Shaping a minibinder against an IS200/IS605 transposase

The target was an IS200/IS605 family transposase from a Bacteroidota bacterium, a kind of enzyme that moves mobile DNA. The binder was a 63-residue miniprotein.

Target sequence: MPQIAAGFMPVESYERINEIKMGQNKLSLWVHLVWGVKKRRHLIHEEAKQILYSKVLEVCESKGYDVVEMNGMPDHVHILLRLHPTHSISEIVKNIKGSTSTWLNHQIEMEEYFEWQDGYGAFSVSSYKVGAVIKYIQNQQQHHANNDFDTEMKFLNSFSQ

Starting binder: MDSTLEELVEMAEPENMSPEEFVIMALELLDDSDDDDKEEIVELAEEYLKKNGYPDFVIVRDD

Computed backbone of the complex, before any changes:
Amino acid sequence: MPQIAAGFMPVESYERINEIKMGQNKLSLWVHLVWGVKKRRHLIHEEAKQILYSKVLEVCESKGYDVVEMNGMPDHVHILLRLHPTHSISEIVKNIKGSTSTWLNHQIEMEEYFEWQDGYGAFSVSSYKVGAVIKYIQNQQQHHANNDFDTEMKFLNSFSQ
Amino acid sequence: MDSTLEELVEMAEPENMSPEEFVIMALELLDDSDDDDKEEIVELAEEYLKKNGYPDFVIVRDD
Repeated sequence: MPQIAAGFMPVESYERINEIKMGQNKLSLWVHLVWGVKKRRHLIHEEAKQILYSKVLEVCESKGYDVVEMNGMPDHVHILLRLHPTHSISEIVKNIKGSTSTWLNHQIEMEEYFEWQDGYGAFSVSSYKVGAVIKYIQNQQQHHANNDFDTEMKFLNSFSQ
Repeated sequence: MDSTLEELVEMAEPENMSPEEFVIMALELLDDSDDDDKEEIVELAEEYLKKNGYPDFVIVRDD
């Protein structure tokens, strides 16, 4: 899972897309977005995740949104954006949420009708911290899978070597 | 519902809840709240984030 999550967008592809979409009006503004499935339902399992993430990439490519990294858990998603001066965060989120919820409900039989929560969290990321945030997002499954005591002790011990 | 946000804050402090987890839980509270209460819940949640070292973290409602 970490390799799949960590490599969902290879670094070379990400840099090339950024160059093309940035044009002549570059901003050094990165935003980390987070939101969840309505009622925190755990609906984004393996099949739904692949369909969801493919649709997010499709929407972002067609609209010129600069999604730097994306990952999540069965109940929520993280997206790191580099904000383009002609785009608004609210329009980006609206288009992603609207397109993905419609597509998921059409493409697979969900346990329940799929809906996103109303709203999202957003926080700015300094240019110096972008790499760390990318790694944090890439490792979401790893962080949650490693929350038991024995696994956490192994992780902490790895830093003492 | 307003008391539910206060309960969430009280749970978050002892658990060292990440600001992202706090936001996801606050968004769930917004989904369950009356429309008249939603704006206040956002303001209280952002005030909590600001007081706890995350002044750049905002919660935004969809249209």

The site centred on a target β-sheet carrying V34, H76, H78 and the strand from Y120 to S124, bordered by a basic loop (K38, K39, R40) and another loop (Q117, D118, G119). The binder laid its second helix across this surface and paired its own strand with the target's. All structures and outcomes here came from a prediction model, not measurement, and real binding may differ.

1. E20L/F57E was likely a major setback. In the starting binder, E20 rested against target H78 and F123, and F57 against G121 and F123. The variant could not be placed reliably. Putting a charge beside an aromatic ring may have hurt, as may losing a polar group beside a histidine.

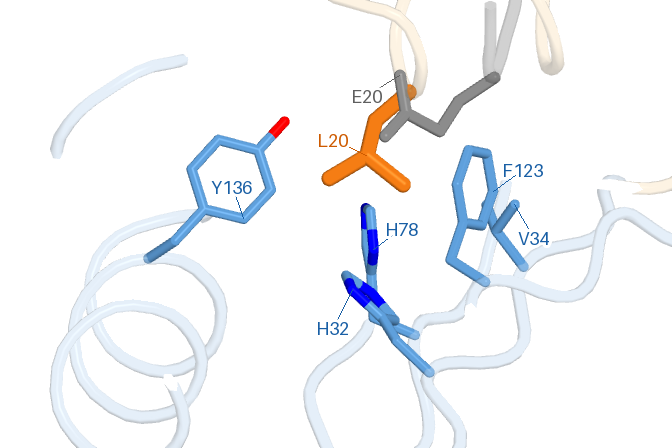
E20L near target H78 and F123, with the old side chain gray, the new one orange and target residues blue, as in all close-ups. Dashes in these pictures mark polar contacts in a single prediction; the text goes by what most predictions agree on, which may be fewer bonds.

2. Here E28Y/D31K/V58D sharply lowered predicted binding. Binder E28 had lain against target K39 and R40, D31 had hydrogen-bonded to the D118 backbone, and V58 had paired with A122. No dependable binding arrangement emerged. Removing two acids near a basic loop was one plausible cause, and aspartate's poor fit in strands another.

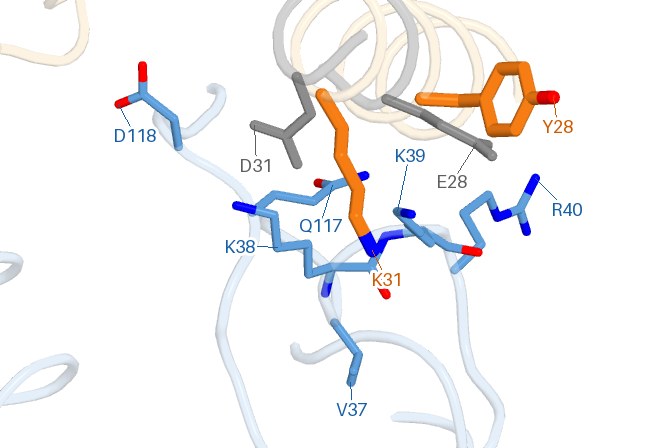
E28Y and D31K near target K39, R40 and D118, with the variant laid onto the earlier design's pose.

3. Predicted affinity after L27P/D31N was reduced. Binder L27 had covered target Q117, G119 and Y120, one turn from D31's hydrogen bond. The variant's placement was uncertain. Proline tends to break helices, making it the natural suspect, though it was not tested alone.

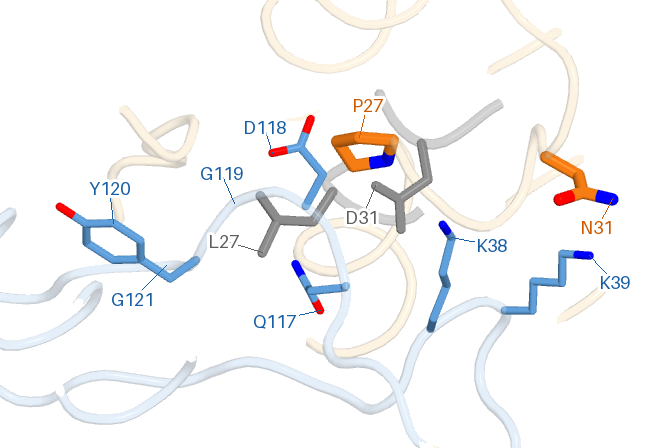
L27P and D31N beside target Q117 through G121.

4. Modelled engagement by the M25R variant intensified, and it became the best design so far. Like the methionine, the arginine leaned on target R40, but it brought like charges together, so its own contact did not explain the gain. The benefit may have been indirect: binder E28 gained a salt bridge to R40, and F57 reached target V34.

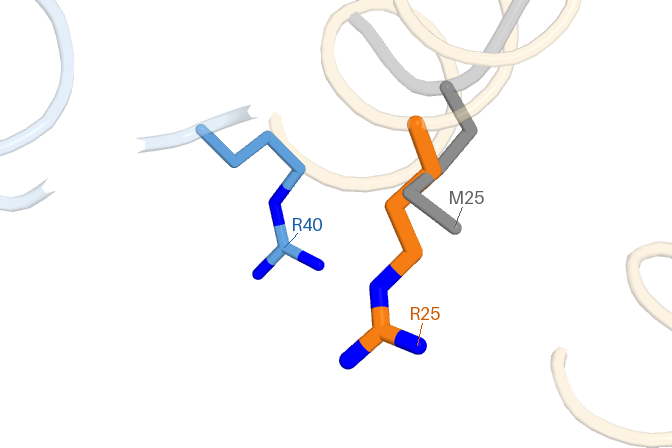
M25R beside target R40.

5. The expected effect of E21K/I24Q/D56E on affinity was strongly detrimental. Binder K21 gained a salt bridge to target D148, while position 56 stayed peripheral. I24 had nestled among target V34, R40 and H76; glutamine kept only V34 of these and hydrogen-bonded to H78. The new polar bonds apparently could not replace the lost packing.

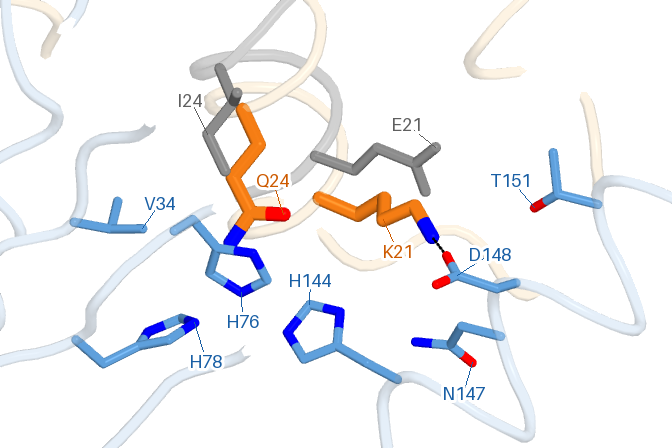
I24Q and E21K with target V34, H76, H78 and D148.

6. D56N/F57A was likely an improvement, and both changes joined R25 in the best design so far. Binder D56 had only grazed the target, whereas N56 formed a backbone hydrogen bond with target S124. A57 kept just F123 from the phenylalanine's broader footprint, but binder P19 and V23 now reached that ring too. Shedding bulk may have let helix and strand settle closer.

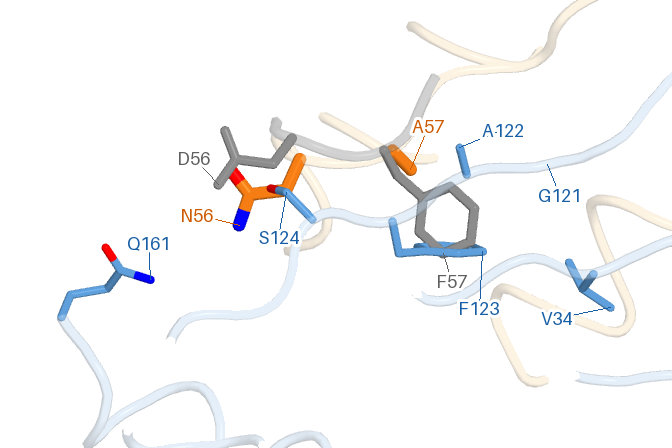
F57A and D56N along target G121 through S124.

7. Here P19N lowered predicted binding. Both residues touched target F123, and binder L27 even gained a contact with target W35, so the contacts offered little explanation. Proline's nonpolar ring may have suited the phenylalanine better, or steadied the start of the helix.

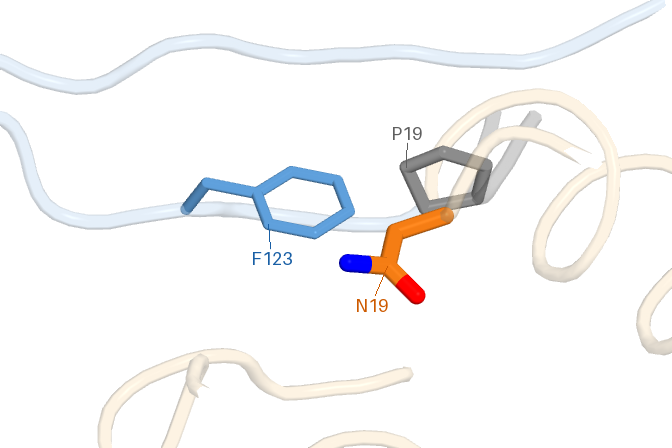
P19N against target F123.

8. Computed affinity after M17L/I24M/E28D was reduced. Binder position 17 hardly touched the target either way. M24 added target W35 but lost the backbone hydrogen bond to Q117, and D28 traded the R40 salt bridge for a hydrogen bond to Q117. Binder D31 also lost a salt bridge to target K38. No single change could be blamed.

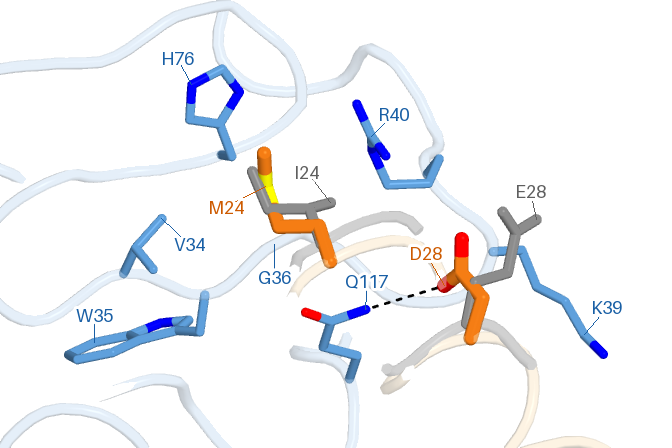
I24M and E28D near target V34, W35, R40 and Q117.

9. Predicted engagement by the S18N/A57L/D62N variant waned sharply, and the binder shifted. Its N18 gained a hydrogen bond to target Y136, and L57 still met F123. But D62 had made a salt bridge to target K97 and hydrogen bonds with D118 and G119, all of which the neutral N62 lost. That anchor probably mattered, though added bulk at 57 could have contributed.

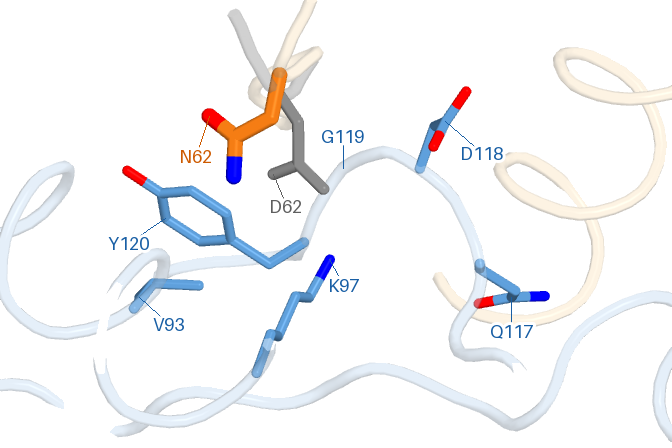
D62N near target K97, D118 and G119.

10. No real effect on affinity was expected from I24M alone, so isoleucine stayed. Methionine added target W35 and this time kept the backbone bond to Q117. Binder E21 gained a salt bridge to target R40 as E28 lost one. Methionine alone therefore seemed insufficient to explain variant 8.

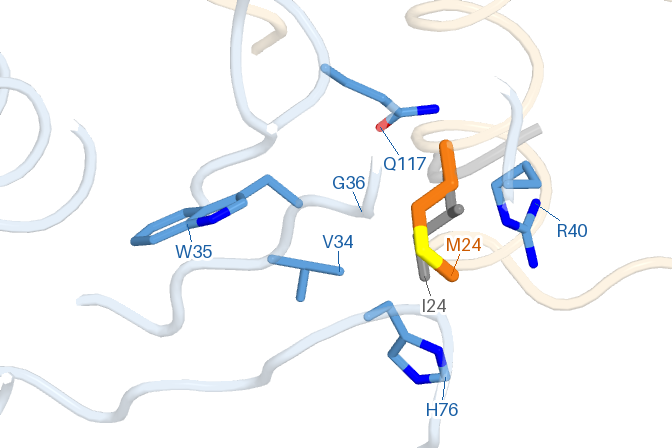
I24M among target V34, W35, R40, H76 and Q117.

11. V23I/I24L/V58S was likely an improvement, and all three changes entered the best design so far. Binder I23 reached target G121 as well as F123. L24 added W35 while keeping isoleucine's contacts, including the Q117 bond. S58 gave up side-chain contact with target A122 but preserved the backbone pairing, and E21 took over the R40 salt bridge from E28. A snugger hydrophobic fit may have helped, but the credit could not be divided.

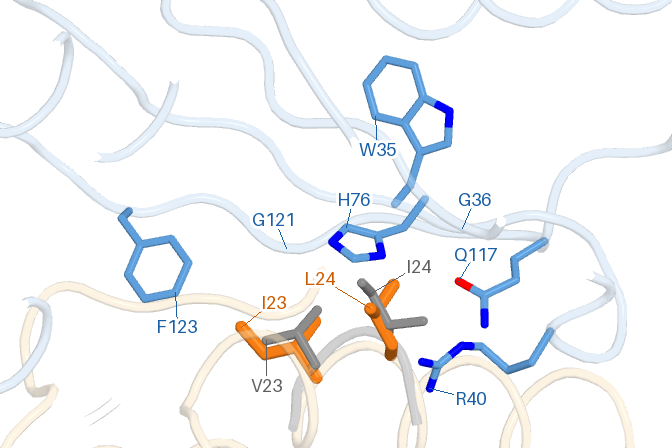
I24L and V23I facing target W35, H76, G121 and F123.

12. Here L24M/R61K lowered predicted binding. Binder position 61 only skimmed target D118 and G119 with either residue. M24 lost leucine's contact with W35 and its backbone bond to Q117, suggesting that the flexible methionine sat less securely.

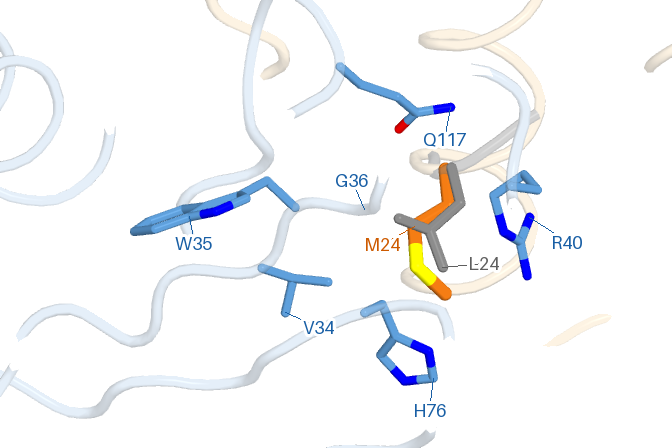
L24M among target V34, W35, R40, H76 and Q117.

13. Modelled affinity after E21S/E28D/E46N was essentially unchanged, and the changes were not kept. Binder S21 exchanged the salt bridge with target R40 for a hydrogen bond to D150. D28, unlike the loosely engaged E28, met K39 and R40 and bonded to the K39 backbone. Position 46 made no lasting contact. Gains and losses may have cancelled.

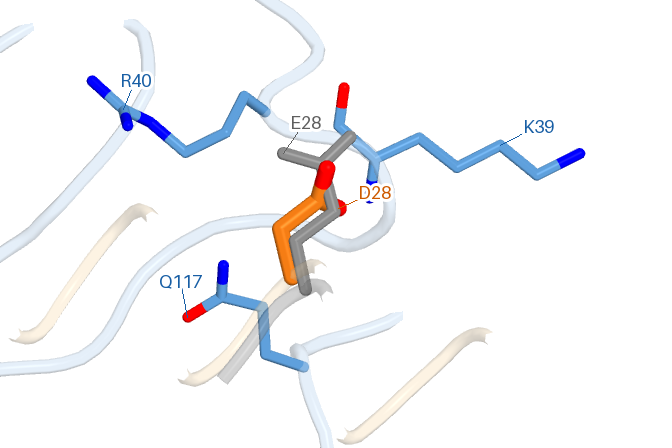
E28D beside target K39, R40 and Q117.

14. Computed engagement by the I23T/L24M/L29I variant waned, and the binder moved. Its smaller, more polar T23 largely let go of target G121 and F123, and M24 again lacked the Q117 bond. Position 29 stayed off the interface, while binder Y54 lost target N157. A weakened hydrophobic centre was a plausible cause.

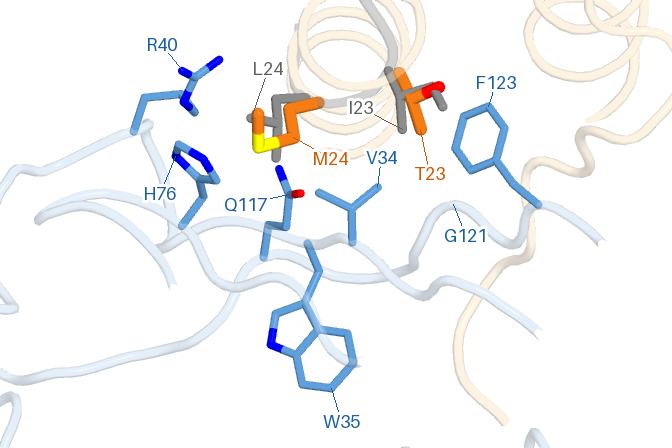
L24M and I23T near target V34, Q117, G121 and F123.

15. The expected effect of L24T/N56H/A57H on affinity was severely detrimental. Binder L24 had filled the patch around target V34 and W35, N56 had bonded to S124, and A57 had touched F123. The variant found no trustworthy placement, perhaps because threonine underfilled the patch or the histidines disturbed the strand pairing.

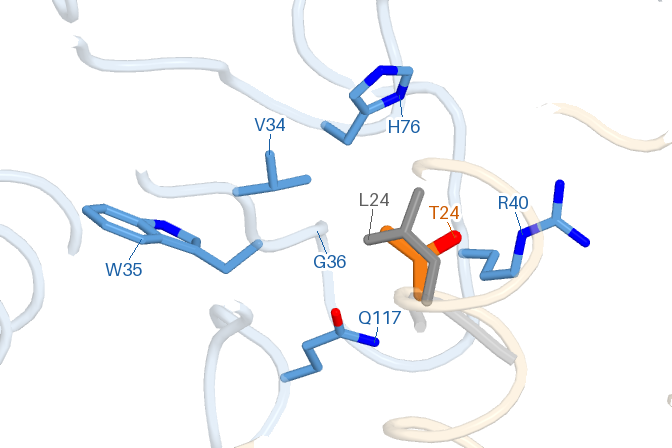
L24T near target V34, W35, R40 and H76.

16. S3E/E28D/S33A was likely a wash and was set aside. Binder positions 3 and 33 made no steady contact before or after. D28 hydrogen-bonded to target Q117 and the K39 backbone, and binder D32 gained a salt bridge to K39. These extra bonds at the rim, where water competes, seemed to add little.

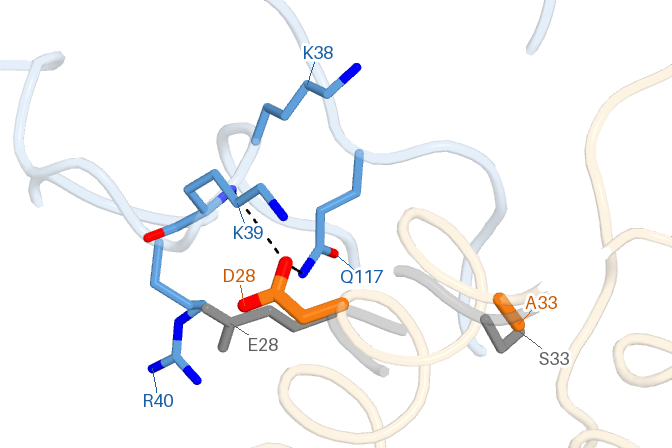
E28D and S33A near target K38, K39, R40 and Q117.

17. Here P19L/N56Y lowered predicted binding. Binder L19 kept target F123 but lost proline's contact with M153. Y56 touched F123 and retained the backbone pairing with S124, but lacked asparagine's side-chain bond to it. Binder I23 and L27 also lost contacts, hinting that the added bulk unsettled the helix.

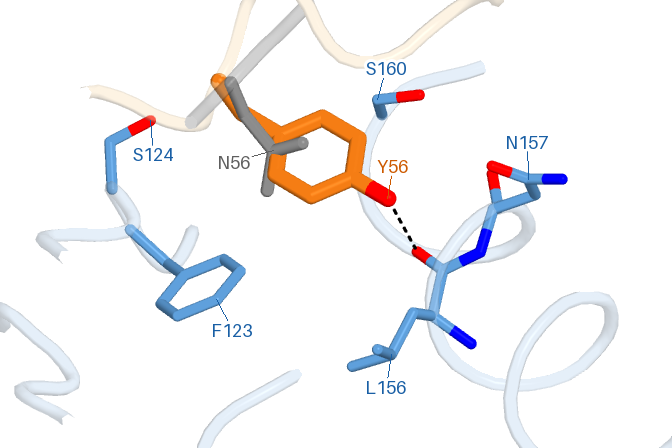
N56Y near target F123, S124 and N157.

18. Predicted affinity after P19A/E28D was about the same, so neither change was carried forward. Binder A19 kept target F123 and lost M153, while D28 again bonded to K39 and Q117. Binder Y54 and N56 gained contacts with target K154 and N157, respectively. Proline thus seemed replaceable by a small nonpolar residue, at least alongside D28.

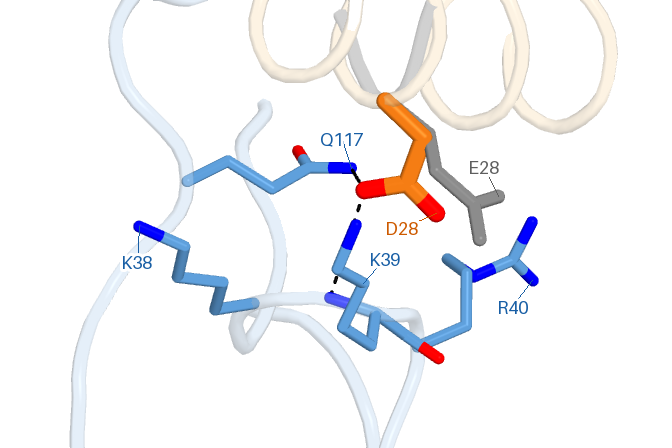
E28D near target K38, K39, R40 and Q117.

19. Modelled engagement by the N16G/Y54H/N56D variant persisted about unchanged, and it was not adopted. Binder position 16 lost a faint touch on target D150, and H54 dropped tyrosine's contacts with M153 and N157. D56 kept the backbone pairing with S124 without the side-chain bond, suggesting that asparagine itself was not essential.

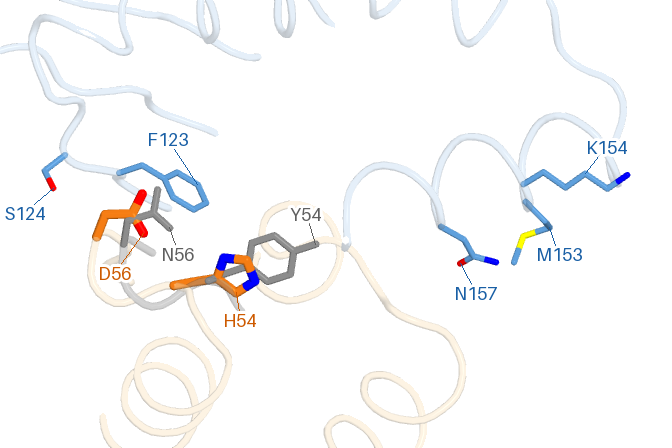
N56D and Y54H near target S124, M153 and N157.

The best design overall was variant 11, carrying V23I/I24L/M25R/D56N/F57A/V58S. It was predicted to bind far better than the start, with a confidently modelled interface.

Final binder: MDSTLEELVEMAEPENMSPEEFILRALELLDDSDDDDKEEIVELAEEYLKKNGYPNASIVRDD

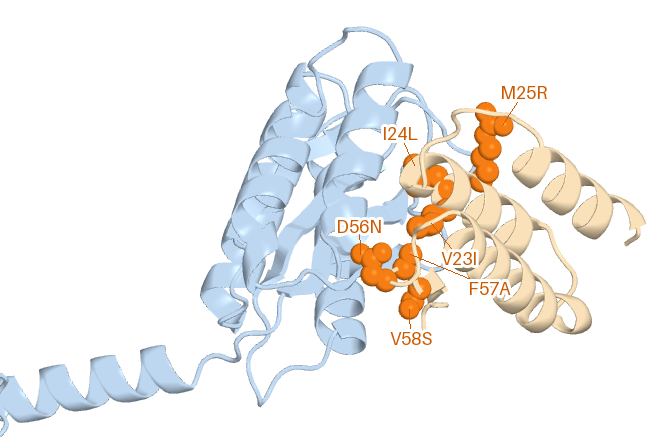
The final complex, with the target pale blue, the binder pale orange and side chains that differ from the start as orange spheres.

The predictions favored a binder with a hydrophobic helix face: isoleucine at 23 against target G121 and F123, leucine at 24 among V34, W35, R40 and H76, and leucine at 27 over Q117, G119 and Y120. They also favored a compact nonpolar residue at 19, and arginine over methionine at 25 for unclear reasons. Beside the helix, binder positions 56, 58 and 60 paired through their backbones with target S124, A122 and Y120, and the best designs had a small alanine at 57. Acids held the edges, with binder E20 bonding to target H78 and Y136, D31 to the D118 backbone, and D62 to K97.

The predictions disfavored asparagine at binder position 19 and, always in combination with other changes, polar residues at 23 or 24, methionine in place of L24, proline at 27, large replacements for N56 or A57, and loss of the acids at 20, 31 or 62. Extra polar contacts along the target's basic loop brought no clear predicted gain once the hydrophobic centre and paired strand were in place.